# A nanobody against the strand face of a DUF4352 domain

A phenylalanine side chain lies exposed in the middle of a binding site built mostly from β-strands, with charged residues toward its edges. The site belongs to a DUF4352 domain-containing protein from Actinomycetota, and the binder is a 121-residue nanobody (VHH). Every structure and outcome described here is computed, and none has been checked by experiment.

Target sequence: MADGYSGPVRILDTNGILLTVGTVDLTPEEGGSWGGKLRVFDNTGVAGKALRVGLVIPDGPTVTAQLDPHSVDGEFAISEVFGVGPAPF

Starting nanobody: QVQLQESGGGLEQPGGSLRLSCATSGVTLSKYAVGWYRQAPGKQRELVATFLYEDFIKYADFVEGRFTISRDNAKNTVYLQMNGLRPEDTAVYYCHALDWGGFREKPPRYWGQGTQVTVSS

Computed backbone of the complex, before any changes:
């Protein structure tokens, strides 16, 4: 059984255009949902914004997630990740 | 052990060019965000350009297309080609590596010793 994904991702807008890259820590949850956290540089197009995005997993699928802003840590912005549809792991 | 060693700094005239090199060891360039920061006297260290993940590159706004970051993975070396130099580019330029090895509160950072770039007015 998959135990999640922690590592780099490319982050796409709803039209498939690359917004930026970041690092995620994604885990499965009960009932088939999934999510976690995303870290990006704080002056990217994703930092501090509530967005619907595509997350491109290396050597894996592209999945949809809702991002909500959470905190800032130095040069990084942290968002909560709420997965949409099946988990990519 | 991570080691970063800069070279290529020097004195230039406005409009001139320099190419900085950062020899790396102990890092895998595909796993680290490797790039360049600079610090002018009395100012805070600021990002110039960096590779983030794979070939994604971030440039600071002040670069305005004048600088180009590149790398040679076979030589474990990252470069900064600096064109159109201005007096405000005068600073110590540092190679910087950021470890993306999983989600951590404070990912490890590594710095080189720095190389001086001086652009005379």
């Amino acid at each position: 059984m998959a135990d999640g994904y922690s590592g780099p991702v490319r982050i796409l807008d709803t039209n498939g255009i690359l917004l930026t890259v970041g690092t995620v820590d994604l885990t499965p949850e009960e009932g088939g949902s999934w999510g976690g956290k995303l870290r990006v540089f704080d002056n990217t197009g994703v930092a501090g914004k509530a967005l619907r995005v595509g997350l491109v997993i290396p050597d894996g699928p592209t999945v949809t997630a809702q991002l909500d802003p959470h905190s800032v840590d130095g040069e990084f912005a942290i968002s909560e990740v709420f997965g949409v549809g099946p988990a990519p792991f | 052990q991570v080691q970063l060693q800069e070279s290529g700094g020097g004195l230039e005239q406005p409009g001139g060019s320099l190419r900085l090199s950062c020899a790396t060891s102990g890092v895998t360039l595909s796993k680290y965000a490797v790039g360049w920061y600079r610090q002018a006297p009395g100012k805070q260290r600021e990002l110039v350009a960096t590779f983030l993940y794979e070939d994604f590159i971030k440039y600071a706004d002040f670069v305005e297309g004048r600088f180009t970051i590149s790398r040679d993975n076979a030589k474990n070396t990252v470069y900064l080609q600096m064109n159109g130099l201005r007096p405000e580019d005068t600073a110590v330029y540092y190679c910087h590596a950021l470890d993306w090895g999983g989600f951590r509160e404070k990912p490890p950072r590594y710095w080189g010793q720095g190389t001086q770039v001086t652009v005379s007015s």

Residues are numbered sequentially along each chain, so the nanobody does not follow an antibody numbering scheme. The central phenylalanine is target F41. In the starting model, the binder's CDR2 covers target L18, T20, V21 and F41, while CDR3 extends over the strands bearing target T23 and R39. Framework Y37 and CDR3 R109 of the binder meet target E75 on a loop.

Each step makes one substitution in the baseline, the best design up to that point, and is judged against it. A substitution is carried forward only where this is stated.

## CDR3, from the strands to the E75 loop

Step 1 makes G102K in CDR3, where the glycine only grazes target S6, T23 and R39. The variant is predicted to bind more tightly and becomes the baseline. The lysine touches the same three residues just as lightly, but binder K58 now rests on target F41, and binder F103 reaches target I78. Replacing a flexible glycine may steady the loop, since the lysine adds no firm contact of its own.

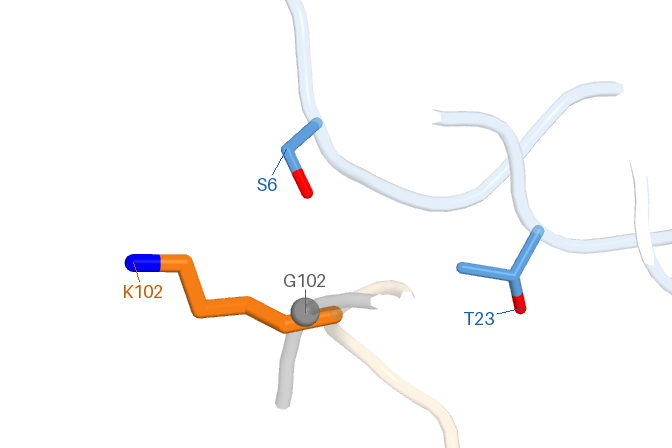
G102K beside target S6 and T23, with the old side chain in gray, the new one in orange and target residues in blue. Here and below, any dashes link polar atoms that lie close in one sampled model; the description keeps to bonds found in a majority of the models.

Step 2 introduces F103L next door. The phenylalanine makes a backbone hydrogen bond to target S6 and lies across target T23, V24, D25, K37, L38, R39 and I78. Predicted binding is weaker. Leucine keeps much of this packing but loses D25, I78 and the S6 bond, and binder K58 leaves target F41. A small, branched side chain probably cannot span a patch as broad as the ring does.

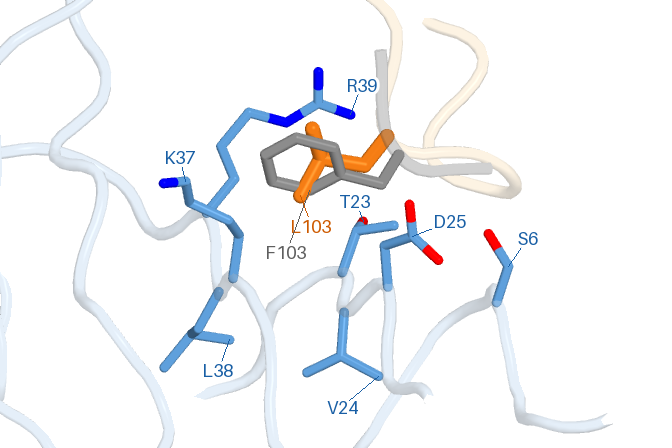
F103L among target S6, T23, V24, D25, K37, L38 and R39.

In step 3, R109N replaces the CDR3 arginine that forms a salt bridge with target E75. This design is predicted to bind far more weakly, and no reliable placement on the target emerges. Asparagine is short and neutral, so loss of the ion pair is the likely cause.

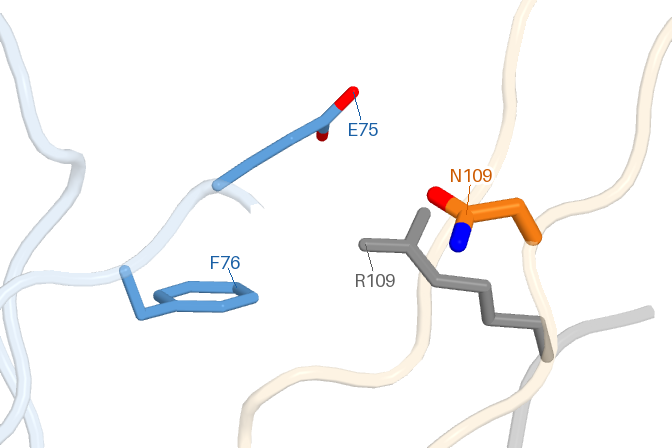
R109N with target E75 and F76.

## CDR2 and the patch beneath position 103

Step 4, T50K, changes a CDR2 threonine that sits against target F41. The lysine variant is predicted to bind more weakly. It still contacts F41, but binder Y37 no longer packs on target E75, nor binder Y53 on target R10. A long, charged side chain may be awkward beside the aromatic ring and displace its neighbors.

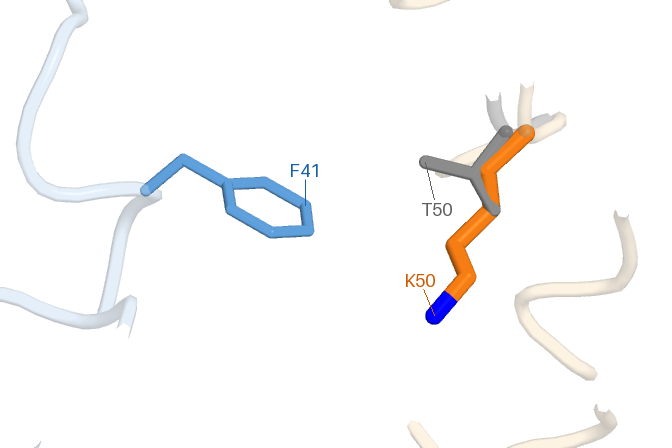
T50K next to target F41.

Step 5 tests Y53E in CDR2, where the tyrosine covers target P8, R10, V21 and P58. The model predicts weaker binding. Glutamate stays against R10 and V21 and forms a salt bridge with R10, but it gives up both prolines, and binder E54 loses its own bridge to R10. In effect, one ion pair replaces another while nonpolar contact shrinks, which probably accounts for the result.

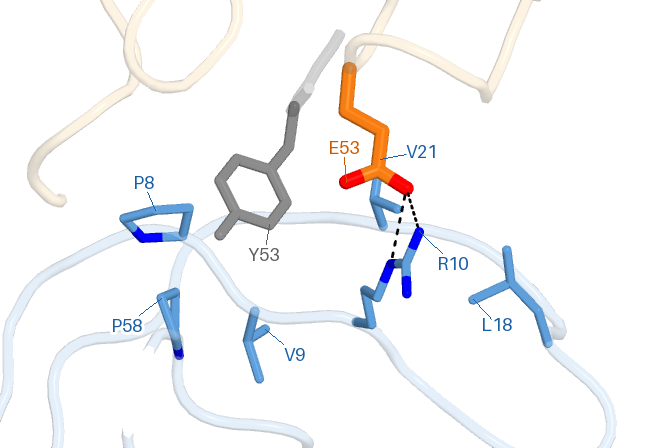
Y53E with target P8, V9, R10, L18, V21 and P58.

Step 6 returns to CDR3 with F103P, replacing the residue that bonds to target S6 and spans the patch from target T23 to I78. Much weaker binding is predicted, and the complex cannot be modelled with confidence. Proline has little side chain to offer, lacks a backbone NH and restricts the loop's shape, and any of these could contribute.

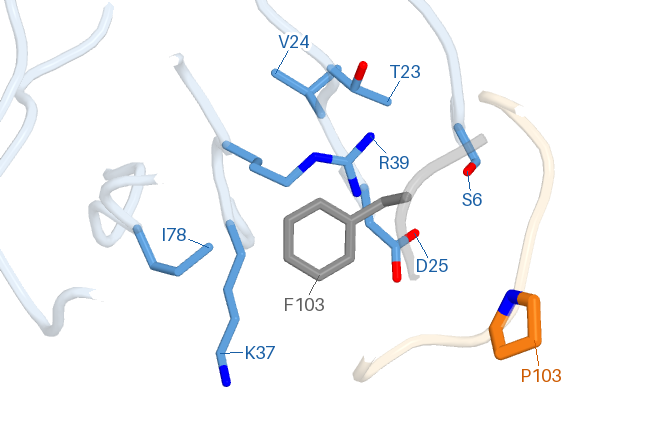
F103P, superimposed on the earlier design's pose, with target S6, T23, V24, D25, K37, R39 and I78.

In step 7, T50L puts leucine in place of the CDR2 threonine touching target F41. Predicted binding is essentially unchanged, and the baseline keeps threonine. Leucine also rests on F41, while binder Y53 picks up target V9 and binder E54 packs against target R10. Together with step 4, this suggests that the position accepts a larger neutral group more readily than a charged one, without profiting from it.

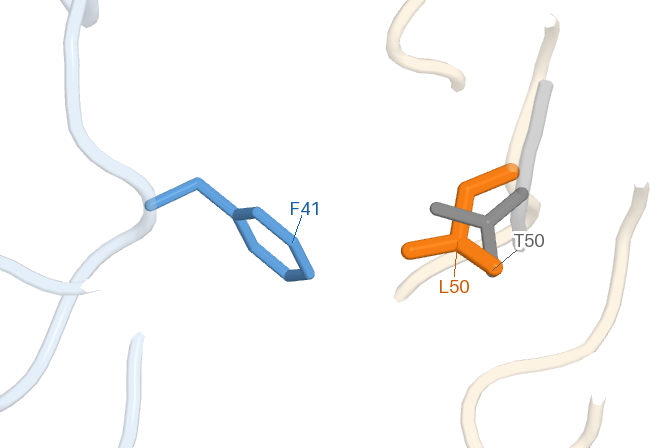
T50L next to target F41.

Step 8 makes F103W, again at the CDR3 ring that lies over target T23, V24, D25, K37, L38, R39 and I78. The tryptophan design is predicted to bind more tightly and is adopted as the baseline. It retains all of those contacts and the backbone bond to target S6, and binder E105 gains a backbone hydrogen bond to target R39. The larger indole plausibly covers the same patch more fully, including the aliphatic stems of K37 and R39.

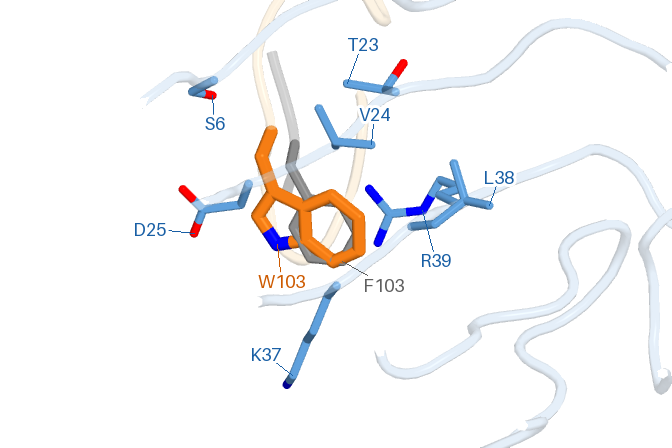
F103W among target S6, T23, V24, D25, K37, L38 and R39.

## Polar side chains across the three loops

Step 9, K31D, reverses the charge of a CDR1 lysine that has no consistent contact with the target. The variant is predicted to bind far more weakly, with no dependable bound arrangement. Direct contacts do not explain this. An altered loop conformation or repulsion from the acidic target is possible.

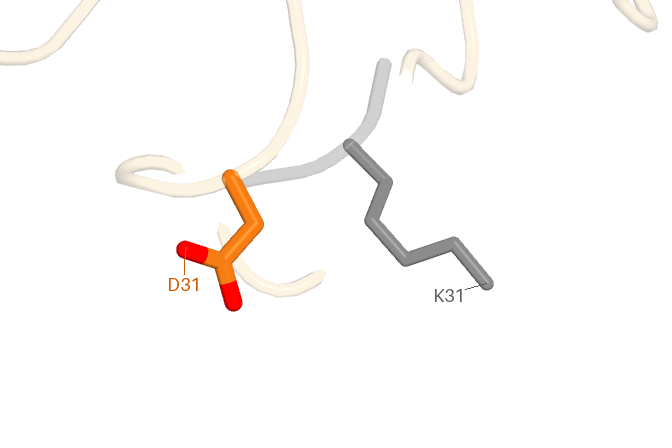
K31D, with no target residue near enough to be drawn.

Step 10 introduces K58Q in CDR2, where the baseline lysine only brushes target F41, D42 and N43. Predicted binding is much weaker, and the model fails to settle on a position for the nanobody. Such light contacts say little about so large a change, although the positive charge may matter near D42.

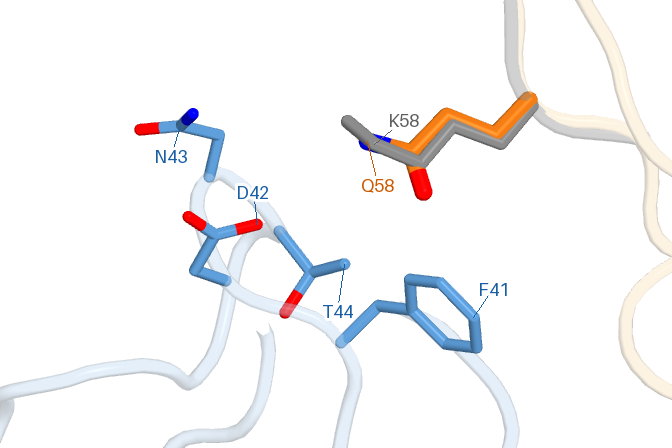
K58Q, superimposed on the earlier design's pose, with target F41, D42, N43 and T44.

Step 11 makes W103Y in CDR3, replacing the indole that stretches from target T23 and D25 to I78. Tyrosine is predicted to bind more weakly than tryptophan. It preserves the bond to target S6 and all the packing except that on I78. A single ring with a polar tip seems to suit this patch less well than the fused rings.

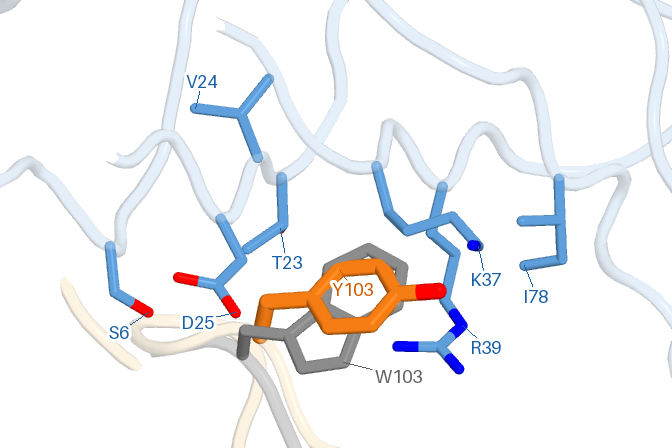
W103Y with target S6, T23, V24, D25, K37, R39 and I78.

In step 12, E54Q neutralizes a CDR2 glutamate that, in this baseline, makes only glancing contact with target R10. Weaker binding is predicted. Glutamine approaches R10 just as loosely, so the contacts do not distinguish them. The acid may still be attracted to the arginine without holding a steady salt bridge.

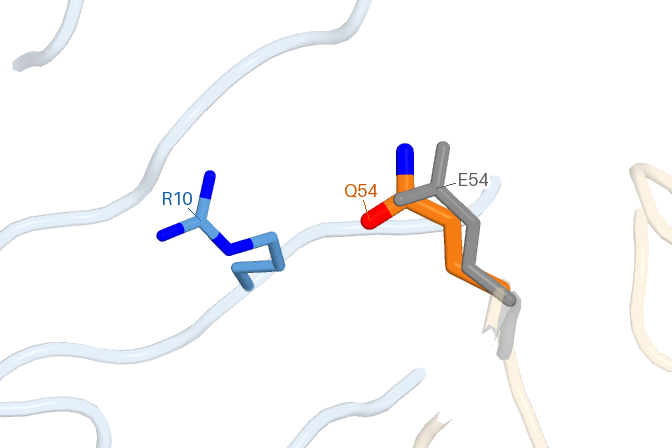
E54Q near target R10.

## The surface around V21 and F41, and its flanks

Step 13 tests W100S in CDR3. The tryptophan packs against target V21, G22 and F41, and its backbone hydrogen-bonds to target T23. The serine variant is predicted to bind far more weakly. Only the backbone bond survives at this position, and binder Y37 loses its packing on target E75, although binder Y53 reaches target P58. Removing the indole probably leaves the nonpolar center of the site poorly covered.

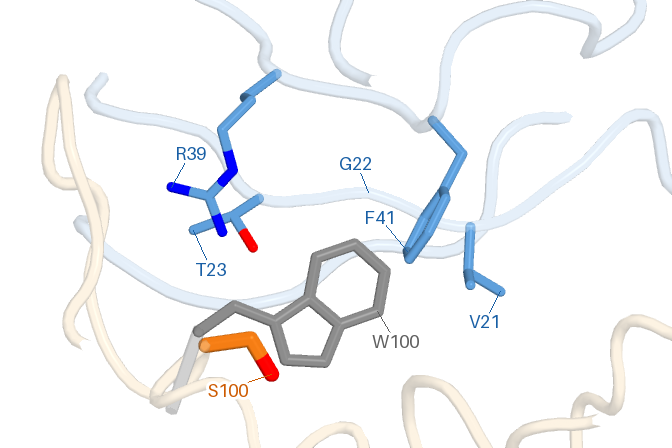
W100S with target V21, G22, T23, R39 and F41.

Step 14, L52F, enlarges the CDR2 leucine that contacts target V21 and F41. The prediction is for much weaker binding. Phenylalanine touches the same two residues, but binder W100 loses F41 and packs on target T23 instead. The added ring appears to crowd the tryptophan, so more hydrophobic bulk is not automatically useful.

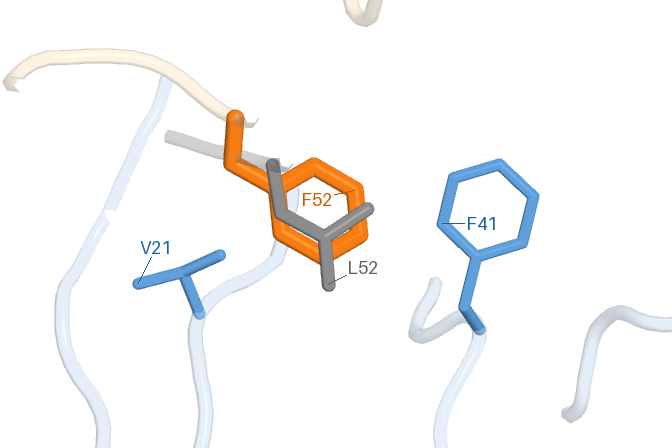
L52F against target V21 and F41.

Step 15 makes W103Q at the CDR3 residue that bonds to target S6 and covers the patch around target V24 and L38. With glutamine, the nanobody is predicted to bind far more weakly, and its placement becomes uncertain. A flexible, polar side chain presumably cannot replace a broad ring surface, in keeping with the other variants here.

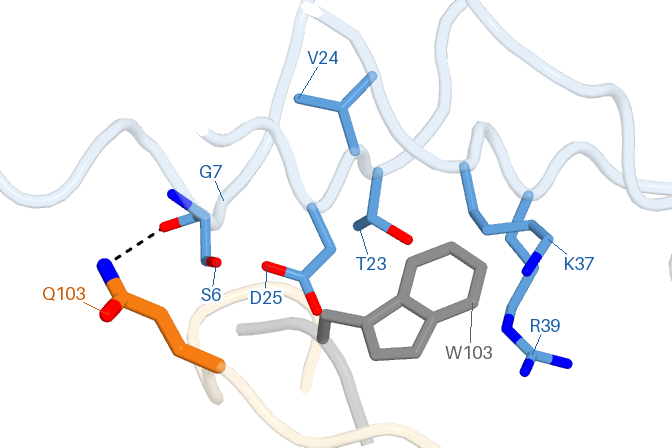
W103Q with target S6, G7, T23, V24, D25, K37 and R39.

Step 16 introduces R109G, removing the CDR3 side chain paired with target E75. Predicted binding is much weaker. Glycine makes no lasting contact, and new packing of binder L47 on target F41 and binder Y53 on target P58 does not compensate. Both asparagine and glycine give up the salt bridge, which supports its role as an anchor.

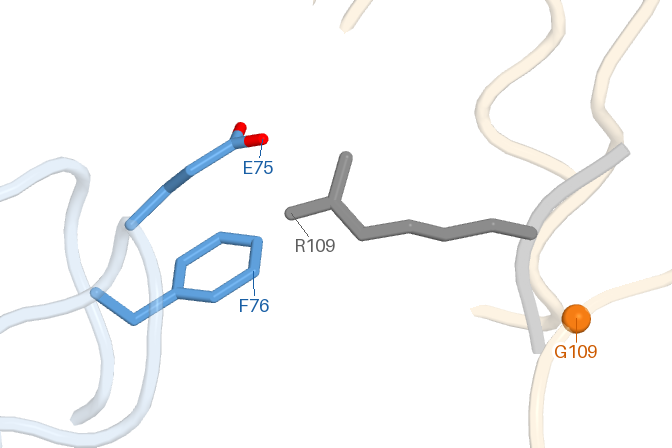
R109G with target E75 and F76.

In step 17, Y53I replaces the CDR2 tyrosine, which now lies on target P8, R10 and V21. This design is predicted to bind more weakly. Isoleucine keeps P8 and V21 and adds target G22, but does not reach R10. Since glutamate also falls short, the tyrosine's advantage may be that it serves the nonpolar residues and the arginine at once.

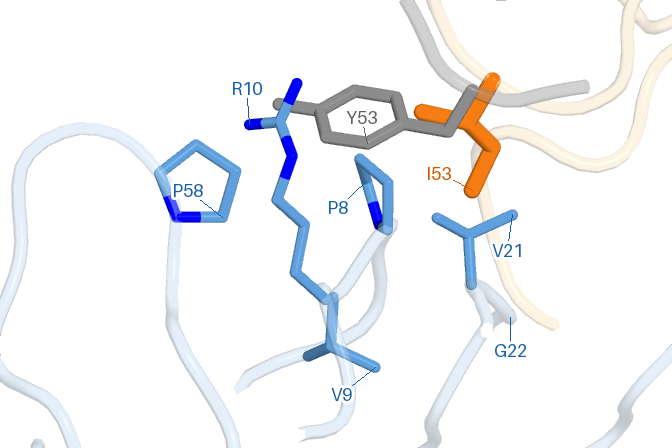
Y53I with target P8, V9, R10, V21, G22 and P58.

Step 18 makes W100T at the CDR3 tryptophan covering target V21, G22 and F41. Far weaker binding is predicted. Like serine, threonine keeps only the backbone bond to target T23, and binder Y37 again stops packing on target E75. Binder T50 gains contact with F41, but neither this nor an extra methyl group seems able to stand in for the indole.

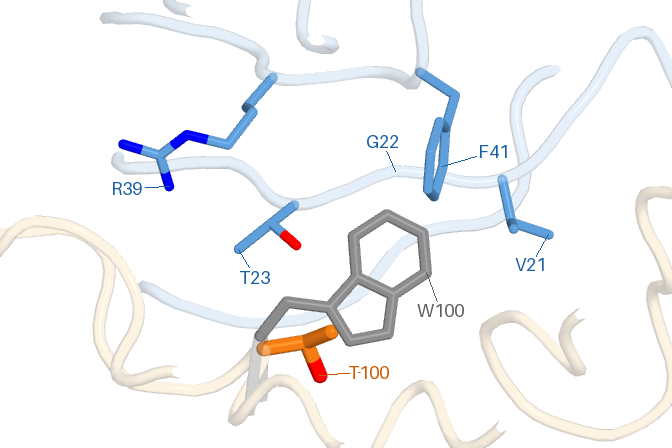
W100T with target V21, G22, T23, R39 and F41.

Step 19, E105R, reverses the charge of a CDR3 residue whose backbone hydrogen-bonds to target R39. The variant is predicted to bind more tightly and becomes the baseline. Arginine keeps that bond, and binder P107 regains packing on target F76. No new salt bridge appears, so the benefit may come from a better seated loop or from general attraction to the acidic target.

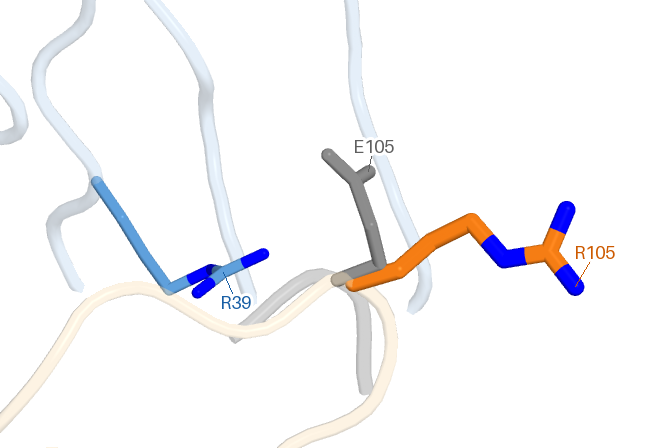
E105R beside target R39.

## The interface as a whole

The best design carries G102K, F103W and E105R, all in CDR3. It is predicted to bind far more tightly than the starting nanobody, and its interface is modelled with confidence.

Best design: QVQLQESGGGLEQPGGSLRLSCATSGVTLSKYAVGWYRQAPGKQRELVATFLYEDFIKYADFVEGRFTISRDNAKNTVYLQMNGLRPEDTAVYYCHALDWGKWRRKPPRYWGQGTQVTVSS

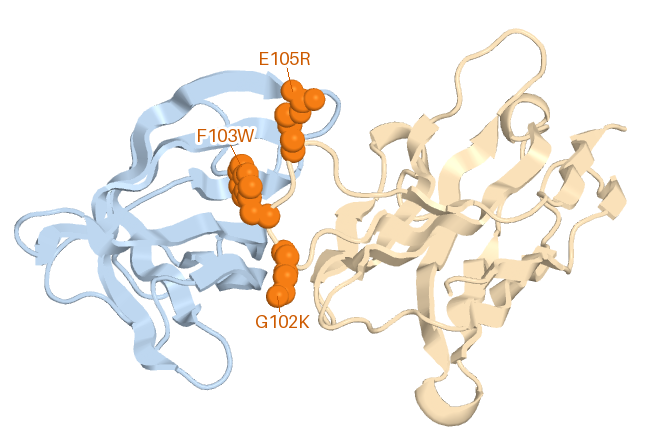
The whole final complex, with the target in pale blue, the binder in pale orange and the side chains that differ from the start as orange spheres.

The predictions favor two large aromatic side chains in CDR3. Binder W100 covers target G22, R39, F41 and F76, and small polar replacements are very costly. Binder position 103 spans the patch formed by target T23, V24, D25, K37, L38, R39 and I78. Tryptophan does best there, ahead of phenylalanine, tyrosine and leucine, while proline and glutamine are strongly disfavored. Backbone hydrogen bonds from binder positions 100, 103, 104 and 105 to target T23, S6 and R39 hold the loop along the strands.

In CDR2, the models favor a close fit over added bulk. Leucine at binder position 52 leaves room for W100, tyrosine is preferred at 53, and position 50 accepts threonine or leucine better than lysine. Binder F56 covers target L18, T20 and V21, and L98 in CDR3 rests on target F41 and F76, although neither is varied here.

The preference for charge depends on position. Binder R109 should keep its salt bridge to target E75, which also receives a hydrogen bond from binder Y37. The predictions further favor lysine at binder positions 31, 58 and 102, arginine at 105 and glutamate at 54, although direct contacts explain these choices poorly. The changes to avoid are shrinking either tryptophan, crowding the surface around target F41, and removing the positive charges at binder positions 31, 58 and 109.